# Side-chain recognition between a helical minibinder and a bacterial cupin

This site on a bacterial cupin posed a problem of mixed chemistry. Made mostly of loops, with a few strand residues, it placed aromatic rings beside charged side chains and exposed backbone groups. A partner had to cover the nonpolar surfaces while compensating any polar group that it separated from water.

Target sequence: MSNAPASAHVAVSPVDVAAGLTELWSPRVIGAFDDNYVKVAKVQGTFGWHRHPDEDELFHILRGRLRIELRNGPVTLEAGQMFVVPRGVEHCPVAEEECLLMLVERKTTLHSGDSPNEKTRSIEEQLGRA

Starting binder, 64 residues: MTKAEQVADSERQFRENIAELLEKIEKRFRESGGLSAADIKKFMLELRGIKNGFKWMLAKIRNQ

Folding the sequences together gives this model.
Amino acid sequence: MSNAPASAHVAVSPVDVAAGLTELWSPRVIGAFDDNYVKVAKVQGTFGWHRHPDEDELFHILRGRLRIELRNGPVTLEAGQMFVVPRGVEHCPVAEEECLLMLVERKTTLHSGDSPNEKTRSIEEQLGRA
Amino acid sequence: MTKAEQVADSERQFRENIAELLEKIEKRFRESGGLSAADIKKFMLELRGIKNGFKWMLAKIRNQ
Repeated sequence: MSNAPASAHVAVSPVDVAAGLTELWSPRVIGAFDDNYVKVAKVQGTFGWHRHPDEDELFHILRGRLRIELRNGPVTLEAGQMFVVPRGVEHCPVAEEECLLMLVERKTTLHSGDSPNEKTRSIEEQLGRA
Repeated sequence: MTKAEQVADSERQFRENIAELLEKIEKRFRESGGLSAADIKKFMLELRGIKNGFKWMLAKIRNQ
């Protein structure tokens, strides 16, 4: 729990934060830079094919290995390597073993006044009834 | 894209990911005459990732 009374100048260890996560594919924000979040995650298995229509996504591997499947061939990242998936590009991250990674991605702002109906249950909740 | 369009795109991606996983399971069953415990563990891990990935996408859209 953060309680930063007078000083906010504390270094963050992305790998240590990621190592402490208990849930796979559940990113934690560890900082912000301009209009971007810096996040870490612990991953294993497959994320599934997806795309981010309005933002690039930077992957940086802290520990382990991540394969990012792309429609035109995969990119494999070892610890210390990074890759930027451009906006609109479909990709599928896959980790055969536990992988700790850092992400940098844009804070996305939706247009006001056209928000979706908040009463609708998320598709995950409806599908997760099984 | 609007928030509604992003949700719809994520739902389509999730549906396609699930359909692909189901095809993999069916193919493995046919080729091997069943699913081993190792097969089941692998497919369950993949399913968990697809579910959590969809959760990740929806949470990102909602927190904008």

The structures and the binding outcomes drawn from them were all computed, not measured.

The binder presented two helices. On helix 1, Asp9 formed a salt bridge with target Arg51, and Asn17 lay against target Gly48 and Trp49. On helix 2, Trp56 and Met57 met target Phe47, while Lys60 paired with target Glu55 and Glu105. In each round, a script mutated the template, meaning the best design so far, and the variant was ranked against it.

## Round 1. p.Arg12Gln + p.Asn17Val

As I read the prediction, p.Arg12Gln + p.Asn17Val was a loss for binding. Binder Arg12 had sat near the like charge of target Arg51, and Asn17 had hydrogen-bonded to the backbone of target Trp49. A valine side chain cannot make that bond, a possible cause, but the variant could not be placed reliably and neither mutation was isolated.

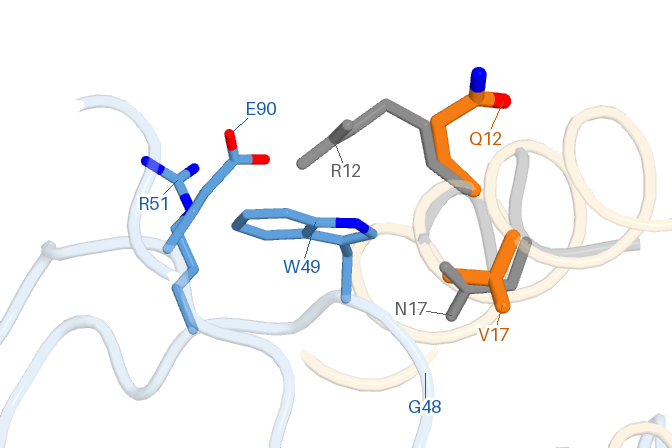
Mutations p.Arg12Gln + p.Asn17Val laid onto the template's pose, with old side chains gray, new ones orange, and target Gly48, Trp49, Arg51 and Glu90 blue. In every panel, a dashed line is a polar contact in that particular model; some don't hold up in repeat predictions, and the text doesn't count them.

## Round 2. p.Gln64Ser

In the model, p.Gln64Ser rendered the binder no more or less sticky toward the target. The terminal glutamine had rested on target Thr108, which the shorter serine only grazed, while binder Asn63 gained contact with target Leu110. These small changes may have offset each other, and the template was retained.

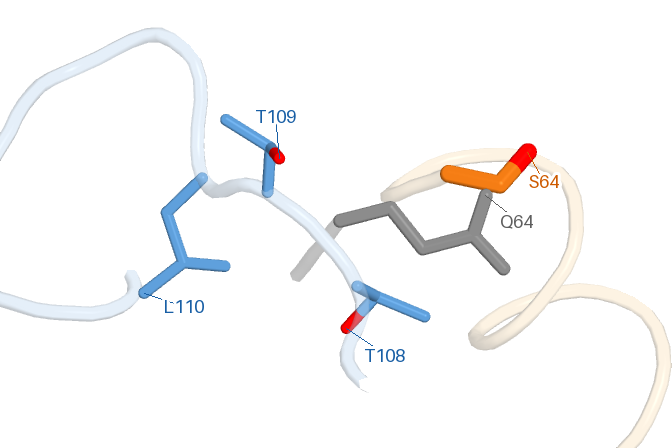
Mutation p.Gln64Ser beside target Thr108, Thr109 and Leu110.

## Round 3. p.Met1Gln + p.Trp56Gln

Built from the template, the p.Met1Gln + p.Trp56Gln variant was predicted to bind neither more strongly nor more weakly. Binder Met1 had packed against target Pro53, and Trp56 against target Trp25, Pro27, Phe47 and Leu103. Both glutamines made only glancing contact. The contacts did not explain why so much packing could be spared.

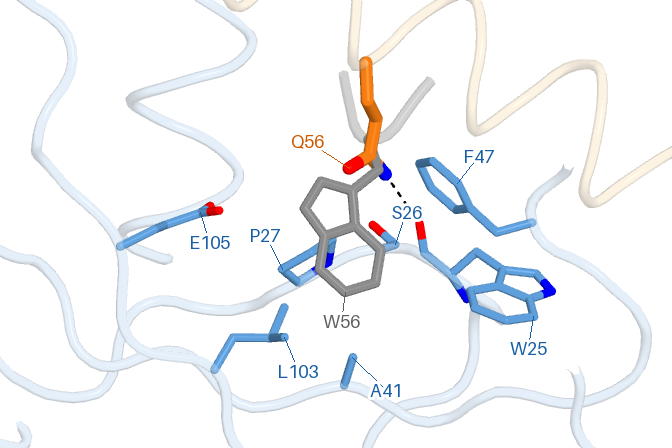
Mutation p.Trp56Gln among target residues including Trp25, Pro27, Phe47 and Leu103.

## Round 4. p.Lys51Ser

What p.Lys51Ser did, essentially, was leave predicted binding as it was. Although binder position 51 lay on helix 2, neither side chain engaged the target steadily, so removing the charge broke no lasting interaction.

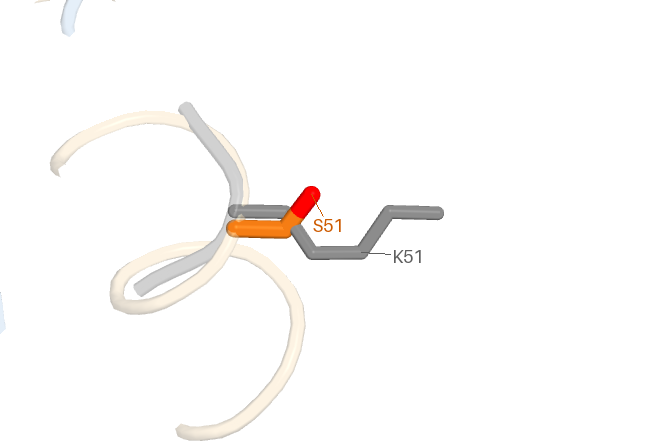
Mutation p.Lys51Ser, with no target residue close enough to draw.

## Round 5. p.Met1Lys + p.Gln64Tyr

Here is what p.Met1Lys + p.Gln64Tyr did: it kept computed affinity about the same. The binder's first and last residues had lain against target Pro53 and Thr108, respectively. The variant's placement was uncertain, leaving it unknown whether the new amine or aromatic ring found a partner.

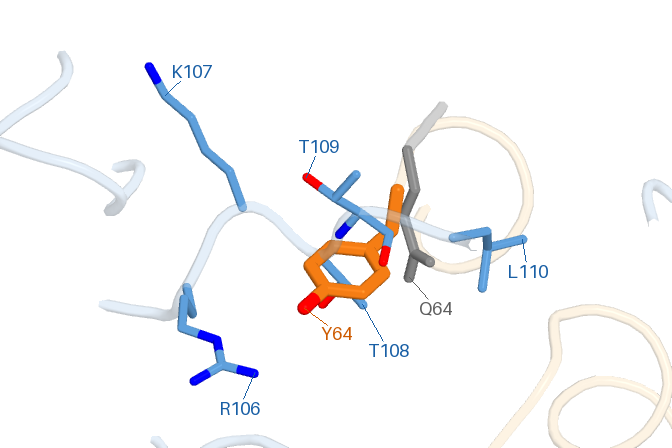
Mutation p.Gln64Tyr laid onto the template's pose, near target Arg106 through Leu110.

## Round 6. p.Glu11Asp

On my reading, p.Glu11Asp was a non-event for predicted binding. It preserved the charge while shortening a helix 1 side chain that had no stable target contact. No dependable arrangement emerged for the variant, so the aspartate's surroundings remained in doubt.

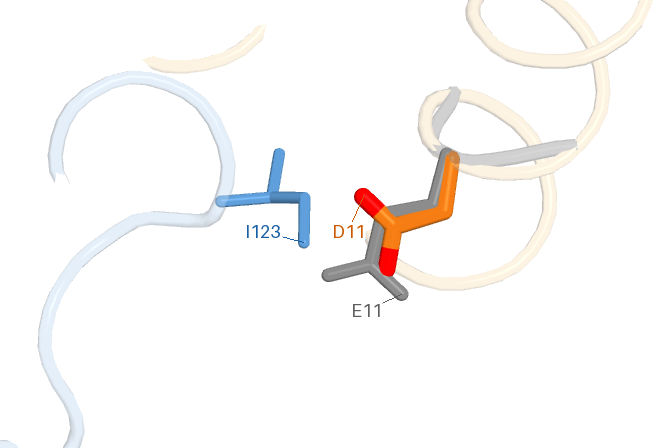
Mutation p.Glu11Asp laid onto the template's pose, with target Ile123.

## Round 7. p.Met1Gln + p.Lys55Arg

As modelled, p.Met1Gln + p.Lys55Arg left the binder about as sticky as before. Binder Gln1 rested on target Pro53 as methionine had, suggesting an undemanding contact. On helix 2, Lys55 had lacked a steady partner, and arginine merely brushed target Glu23 without forming a salt bridge.

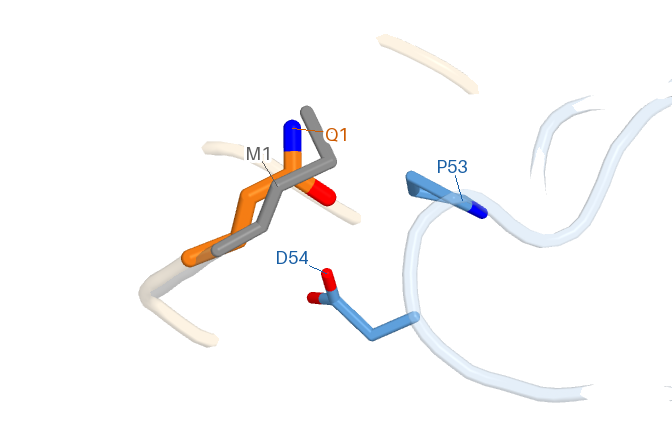
Mutation p.Met1Gln beside target Pro53 and Asp54.

## Round 8. p.Lys3Leu + p.Ala4Leu

The p.Lys3Leu + p.Ala4Leu variant, derived from the template, was neither stronger nor weaker in predicted binding. These positions early in helix 1 made no sustained target contact before or after. Added hydrocarbon generally helps recognition only when it is buried against the partner.

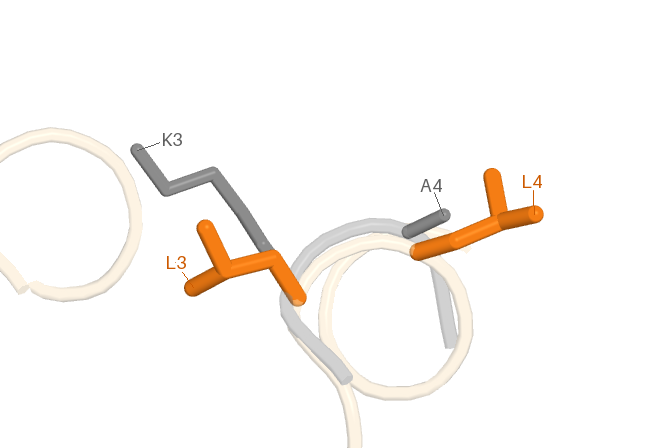
Mutations p.Lys3Leu + p.Ala4Leu, with the old binder laid onto the new pose and no target residue near enough to draw.

## Round 9. p.Asn17Phe

What p.Asn17Phe did, in short, was reduce predicted binding. Binder Asn17 had fitted against target Gly48 and Trp49 while bonding to the latter's backbone. Phenylalanine is bulkier and lacks the amide, so it probably suited this loop poorly. Its placement was unreliable, but the single mutation tied the loss to position 17.

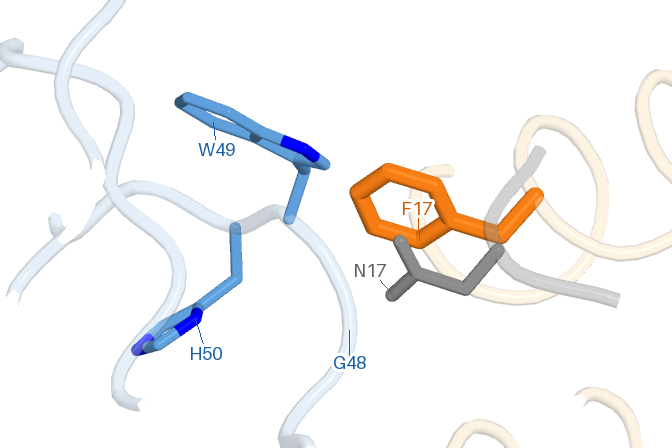
Mutation p.Asn17Phe with target Gly48, Trp49 and His50.

## Round 10. p.Glu11Phe

The effect of p.Glu11Phe on this binder was simple: expected affinity stayed about level. The aromatic ring found no lasting target contact, just as the carboxylate had found none. Elsewhere, binder Asn63 gained a backbone-to-backbone hydrogen bond with target Thr109, without evident benefit.

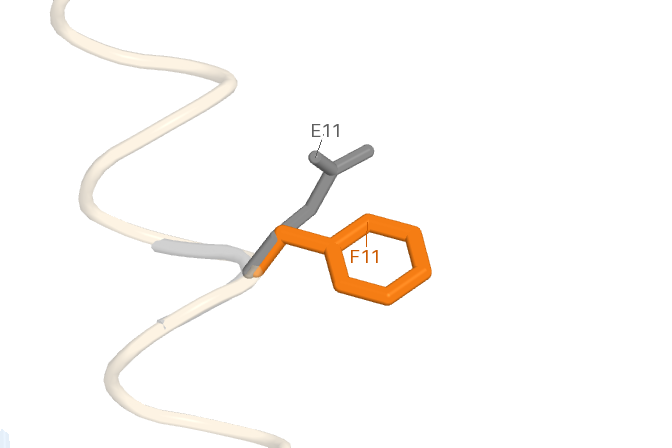
Mutation p.Glu11Phe, with the old binder laid onto the new pose and no target residue within drawing range.

## Round 11. p.Phe14Trp + p.Arg48Met

The way I see it, p.Phe14Trp + p.Arg48Met was immaterial to computed binding. Neither ring at binder position 14 engaged the target steadily. On helix 2, methionine gave up only the faint contact of Arg48 with target Leu24, apparently a negligible sacrifice.

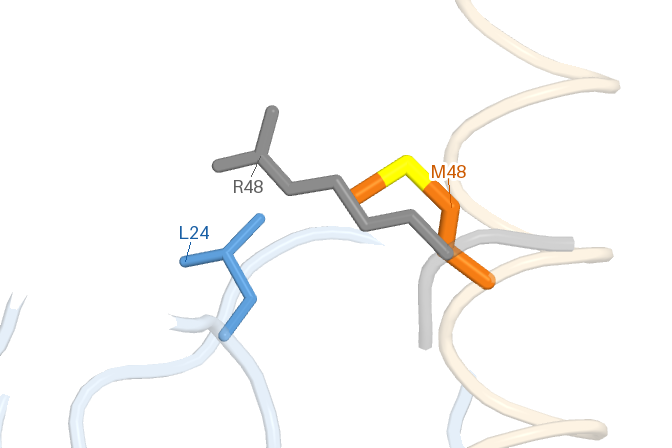
Mutation p.Arg48Met near target Leu24.

## Round 12. p.Gly53Tyr + p.Trp56Phe

In the prediction, p.Gly53Tyr + p.Trp56Phe rendered the binder less sticky, and the starting design remained the template. Binder Gly53 had just touched target Phe47, against which Trp56 also packed. Tyrosine may have crowded that ring, especially as losing the tryptophan had been tolerated in round 3. With paired mutations and no trustworthy pose, this remained an inference.

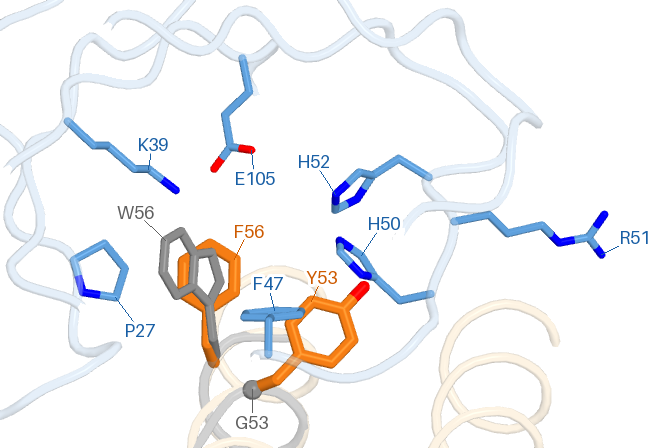
Mutations p.Gly53Tyr + p.Trp56Phe laid onto the template's pose, with target residues including Pro27, Phe47 and His50.

## Round 13. p.Asn52Lys

The p.Asn52Lys variant was built from the template and was predicted to be the stronger binder. Binder Asn52, on helix 2, had hydrogen-bonded to the backbone of target Leu24 and leaned on target Trp25. Lysine kept the Trp25 contact and traded the hydrogen bond for a salt bridge with target Glu23. Its long aliphatic stem and charged tip plausibly suited an aromatic ring with an acid nearby. Binder Ile50 also gained packing against target Thr46. This variant became the template.

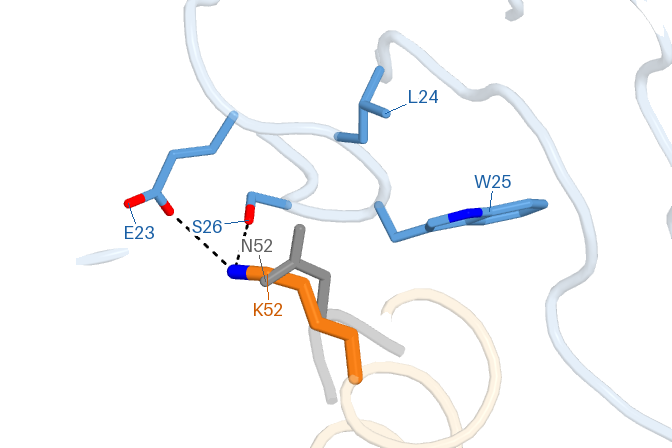
Mutation p.Asn52Lys beside target Glu23, Leu24, Trp25 and Ser26.

## Round 14. p.Glu46Asp + p.Trp56Tyr

What p.Glu46Asp + p.Trp56Tyr did was boost predicted binding by a large margin. At binder position 46, the shorter aspartate stayed against target Thr46 and added a hydrogen bond to its backbone. At position 56, tyrosine gave up target Leu103 but kept Pro27 and Phe47, and it hydrogen-bonded to the target's strand residues Lys39 and Glu105.

A phenol offers both an aromatic face and a hydroxyl that can donate and accept, which seemed well matched to this partly charged patch. Since both mutations added polar contacts, neither could take sole credit. Both were carried forward alongside Lys52.

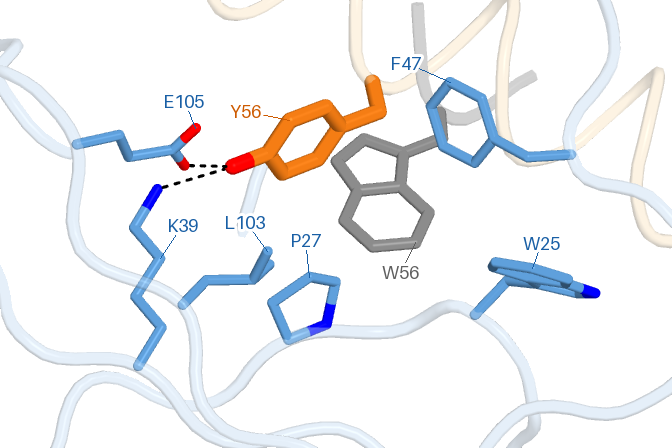
Mutation p.Trp56Tyr among target Trp25, Pro27, Lys39, Phe47, Leu103 and Glu105.

## Round 15. p.Glu20Gln + p.Gly49Asn

Here is what p.Glu20Gln + p.Gly49Asn did to this binder: it sharply lowered modelled affinity. Both original residues had only skimmed the target. Binder Gln20 now hydrogen-bonded to target Trp49, while binder Asn49 met target Trp25 and bonded to the backbones of target Gln44 and Thr46. Binder Glu16 also gained a salt bridge with target Arg71.

However, binder Ile50 lost its backbone hydrogen bond with target Thr46, and Tyr56 lost its packing against target Phe47. A side chain at binder position 49 may have wedged helix 2 out of its seat, at a cost the new bonds could not repay. Neither mutation was kept.

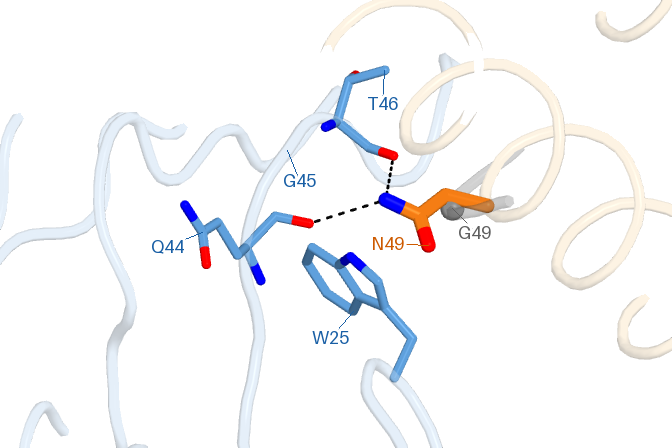
Mutation p.Gly49Asn with target Trp25, Gln44, Gly45 and Thr46.

## Round 16. p.Asn17Glu + p.Ala59Asn

As I see it, p.Asn17Glu + p.Ala59Asn was a loss for predicted binding. Binder Glu17 preserved the packing against target Gly48 and Trp49 and the backbone hydrogen bond, and position 59 stayed disengaged. Elsewhere, a salt bridge that the template made between binder Arg12 and target Glu90 disappeared. The added negative charge may have disturbed this neighborhood, although the mutated residues' own contacts offered no explanation.

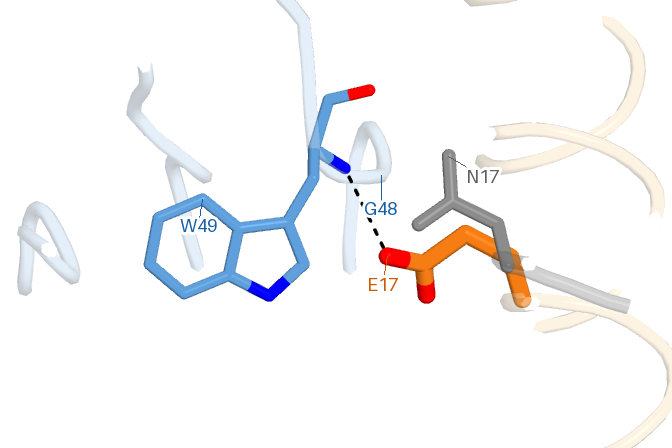
Mutation p.Asn17Glu beside target Gly48 and Trp49.

## Round 17. p.Asn17Trp + p.Gly53Ile

By computation, p.Asn17Trp + p.Gly53Ile rendered the binder far less sticky. An indole replaced the small amide that had bonded to the backbone of target Trp49, and a branched side chain replaced the glycine beside target Phe47. Crowding at either site would agree with earlier rounds, but no reliable complex was available to confirm it.

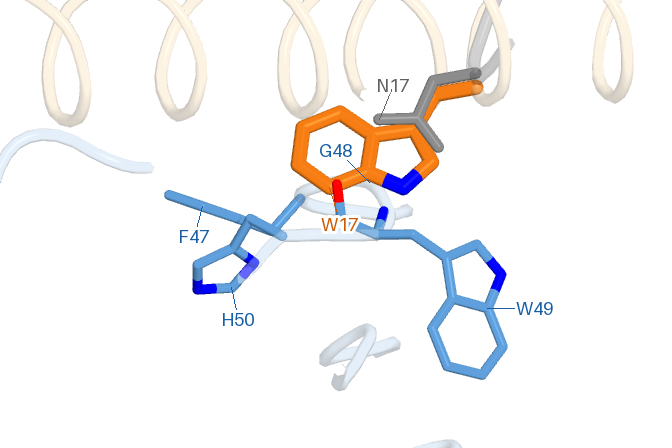
Mutation p.Asn17Trp laid onto the template's pose, beside target Phe47 through His50.

## Round 18. p.Gly49Lys + p.Lys60His

Made from the same template, the p.Gly49Lys + p.Lys60His variant was predicted to be much the weaker binder. Binder Lys60 had lain along target His52 and formed salt bridges with target Glu55 and Glu105, a role that the shorter, mostly neutral histidine would struggle to fill. Binder Lys49 added bulk where glycine had grazed target Trp25, Thr46 and Phe47. Either change could have been responsible, and the variant's pose was unresolved.

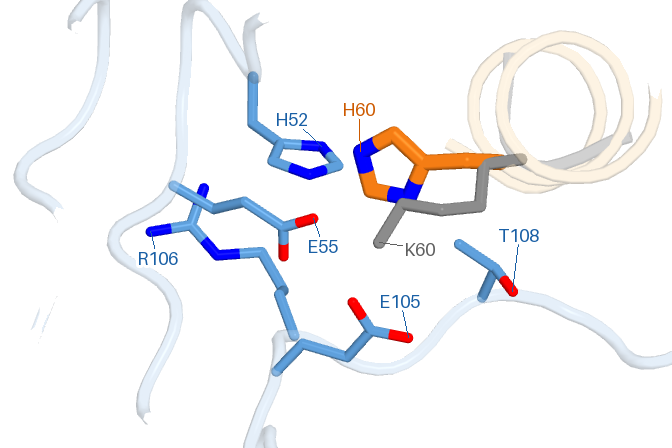
Mutation p.Lys60His laid onto the template's pose, with target residues including His52, Glu55 and Glu105.

## Round 19. p.Gln13Leu + p.Arg62Met

What p.Gln13Leu + p.Arg62Met did, basically, was boost predicted binding. Binder Gln13 had packed against target His50 and hydrogen-bonded to target Glu90. Leucine surrendered that bond but covered both Trp49 and His50 of the target, while binder Glu16 gained a salt bridge with target Arg71. Position 62 had no steady target contact in either form. Nonpolar packing by Leu13 was therefore the likelier cause, though it was not tested alone. Both mutations were kept.

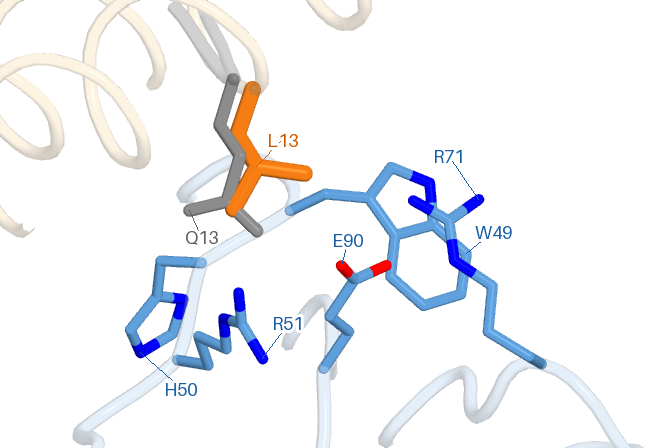
Mutation p.Gln13Leu among target Trp49, His50, Arg51, Arg71 and Glu90.

## The resulting design and the site's preferences

The best design overall was the round 19 variant, which was predicted to bind far better than the start. It carried p.Gln13Leu + p.Glu46Asp + p.Asn52Lys + p.Trp56Tyr + p.Arg62Met.

Final sequence: MTKAEQVADSERLFRENIAELLEKIEKRFRESGGLSAADIKKFMLDLRGIKKGFKYMLAKIMNQ

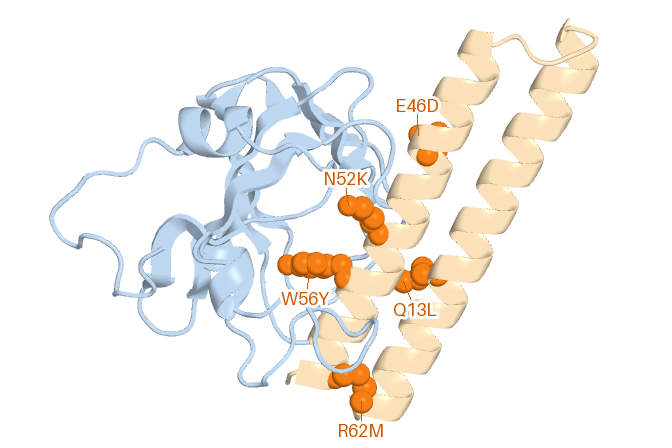
The whole final complex, with the target pale blue, the binder pale orange, and side chains that differ from the start as orange spheres.

On binder helix 2, the predictions favored side chains that combined packing with a polar bond. These were lysine at 52 for target Trp25 and Glu23, and, introduced together, aspartate at 46 for target Thr46 and tyrosine at 56 for target Phe47, Lys39 and Glu105. The best design also retained Ile50 against target Thr46, Met57 against target His50 and His52, and Lys60 paired with target Glu55.

On helix 1, they favored a nonpolar leucine at 13 over target Trp49 and His50, and a small, neutral asparagine at 17 for the Trp49 backbone. Binder Asp9, Arg12 and Glu16 supplied complementary charges for target Arg51, Glu90 and Arg71, respectively.

Mutations at the binder's termini or at positions 3, 4, 11, 14, 48, 51 and 55 made little computed difference. The predictions argued against replacing Asn17 and, on the evidence of paired mutations only, against exchanging Lys60 for histidine or enlarging Gly49 and Gly53. Where helix 2 passed over target Thr46 and Phe47, they favored keeping both glycines, probably because these left room for close approach.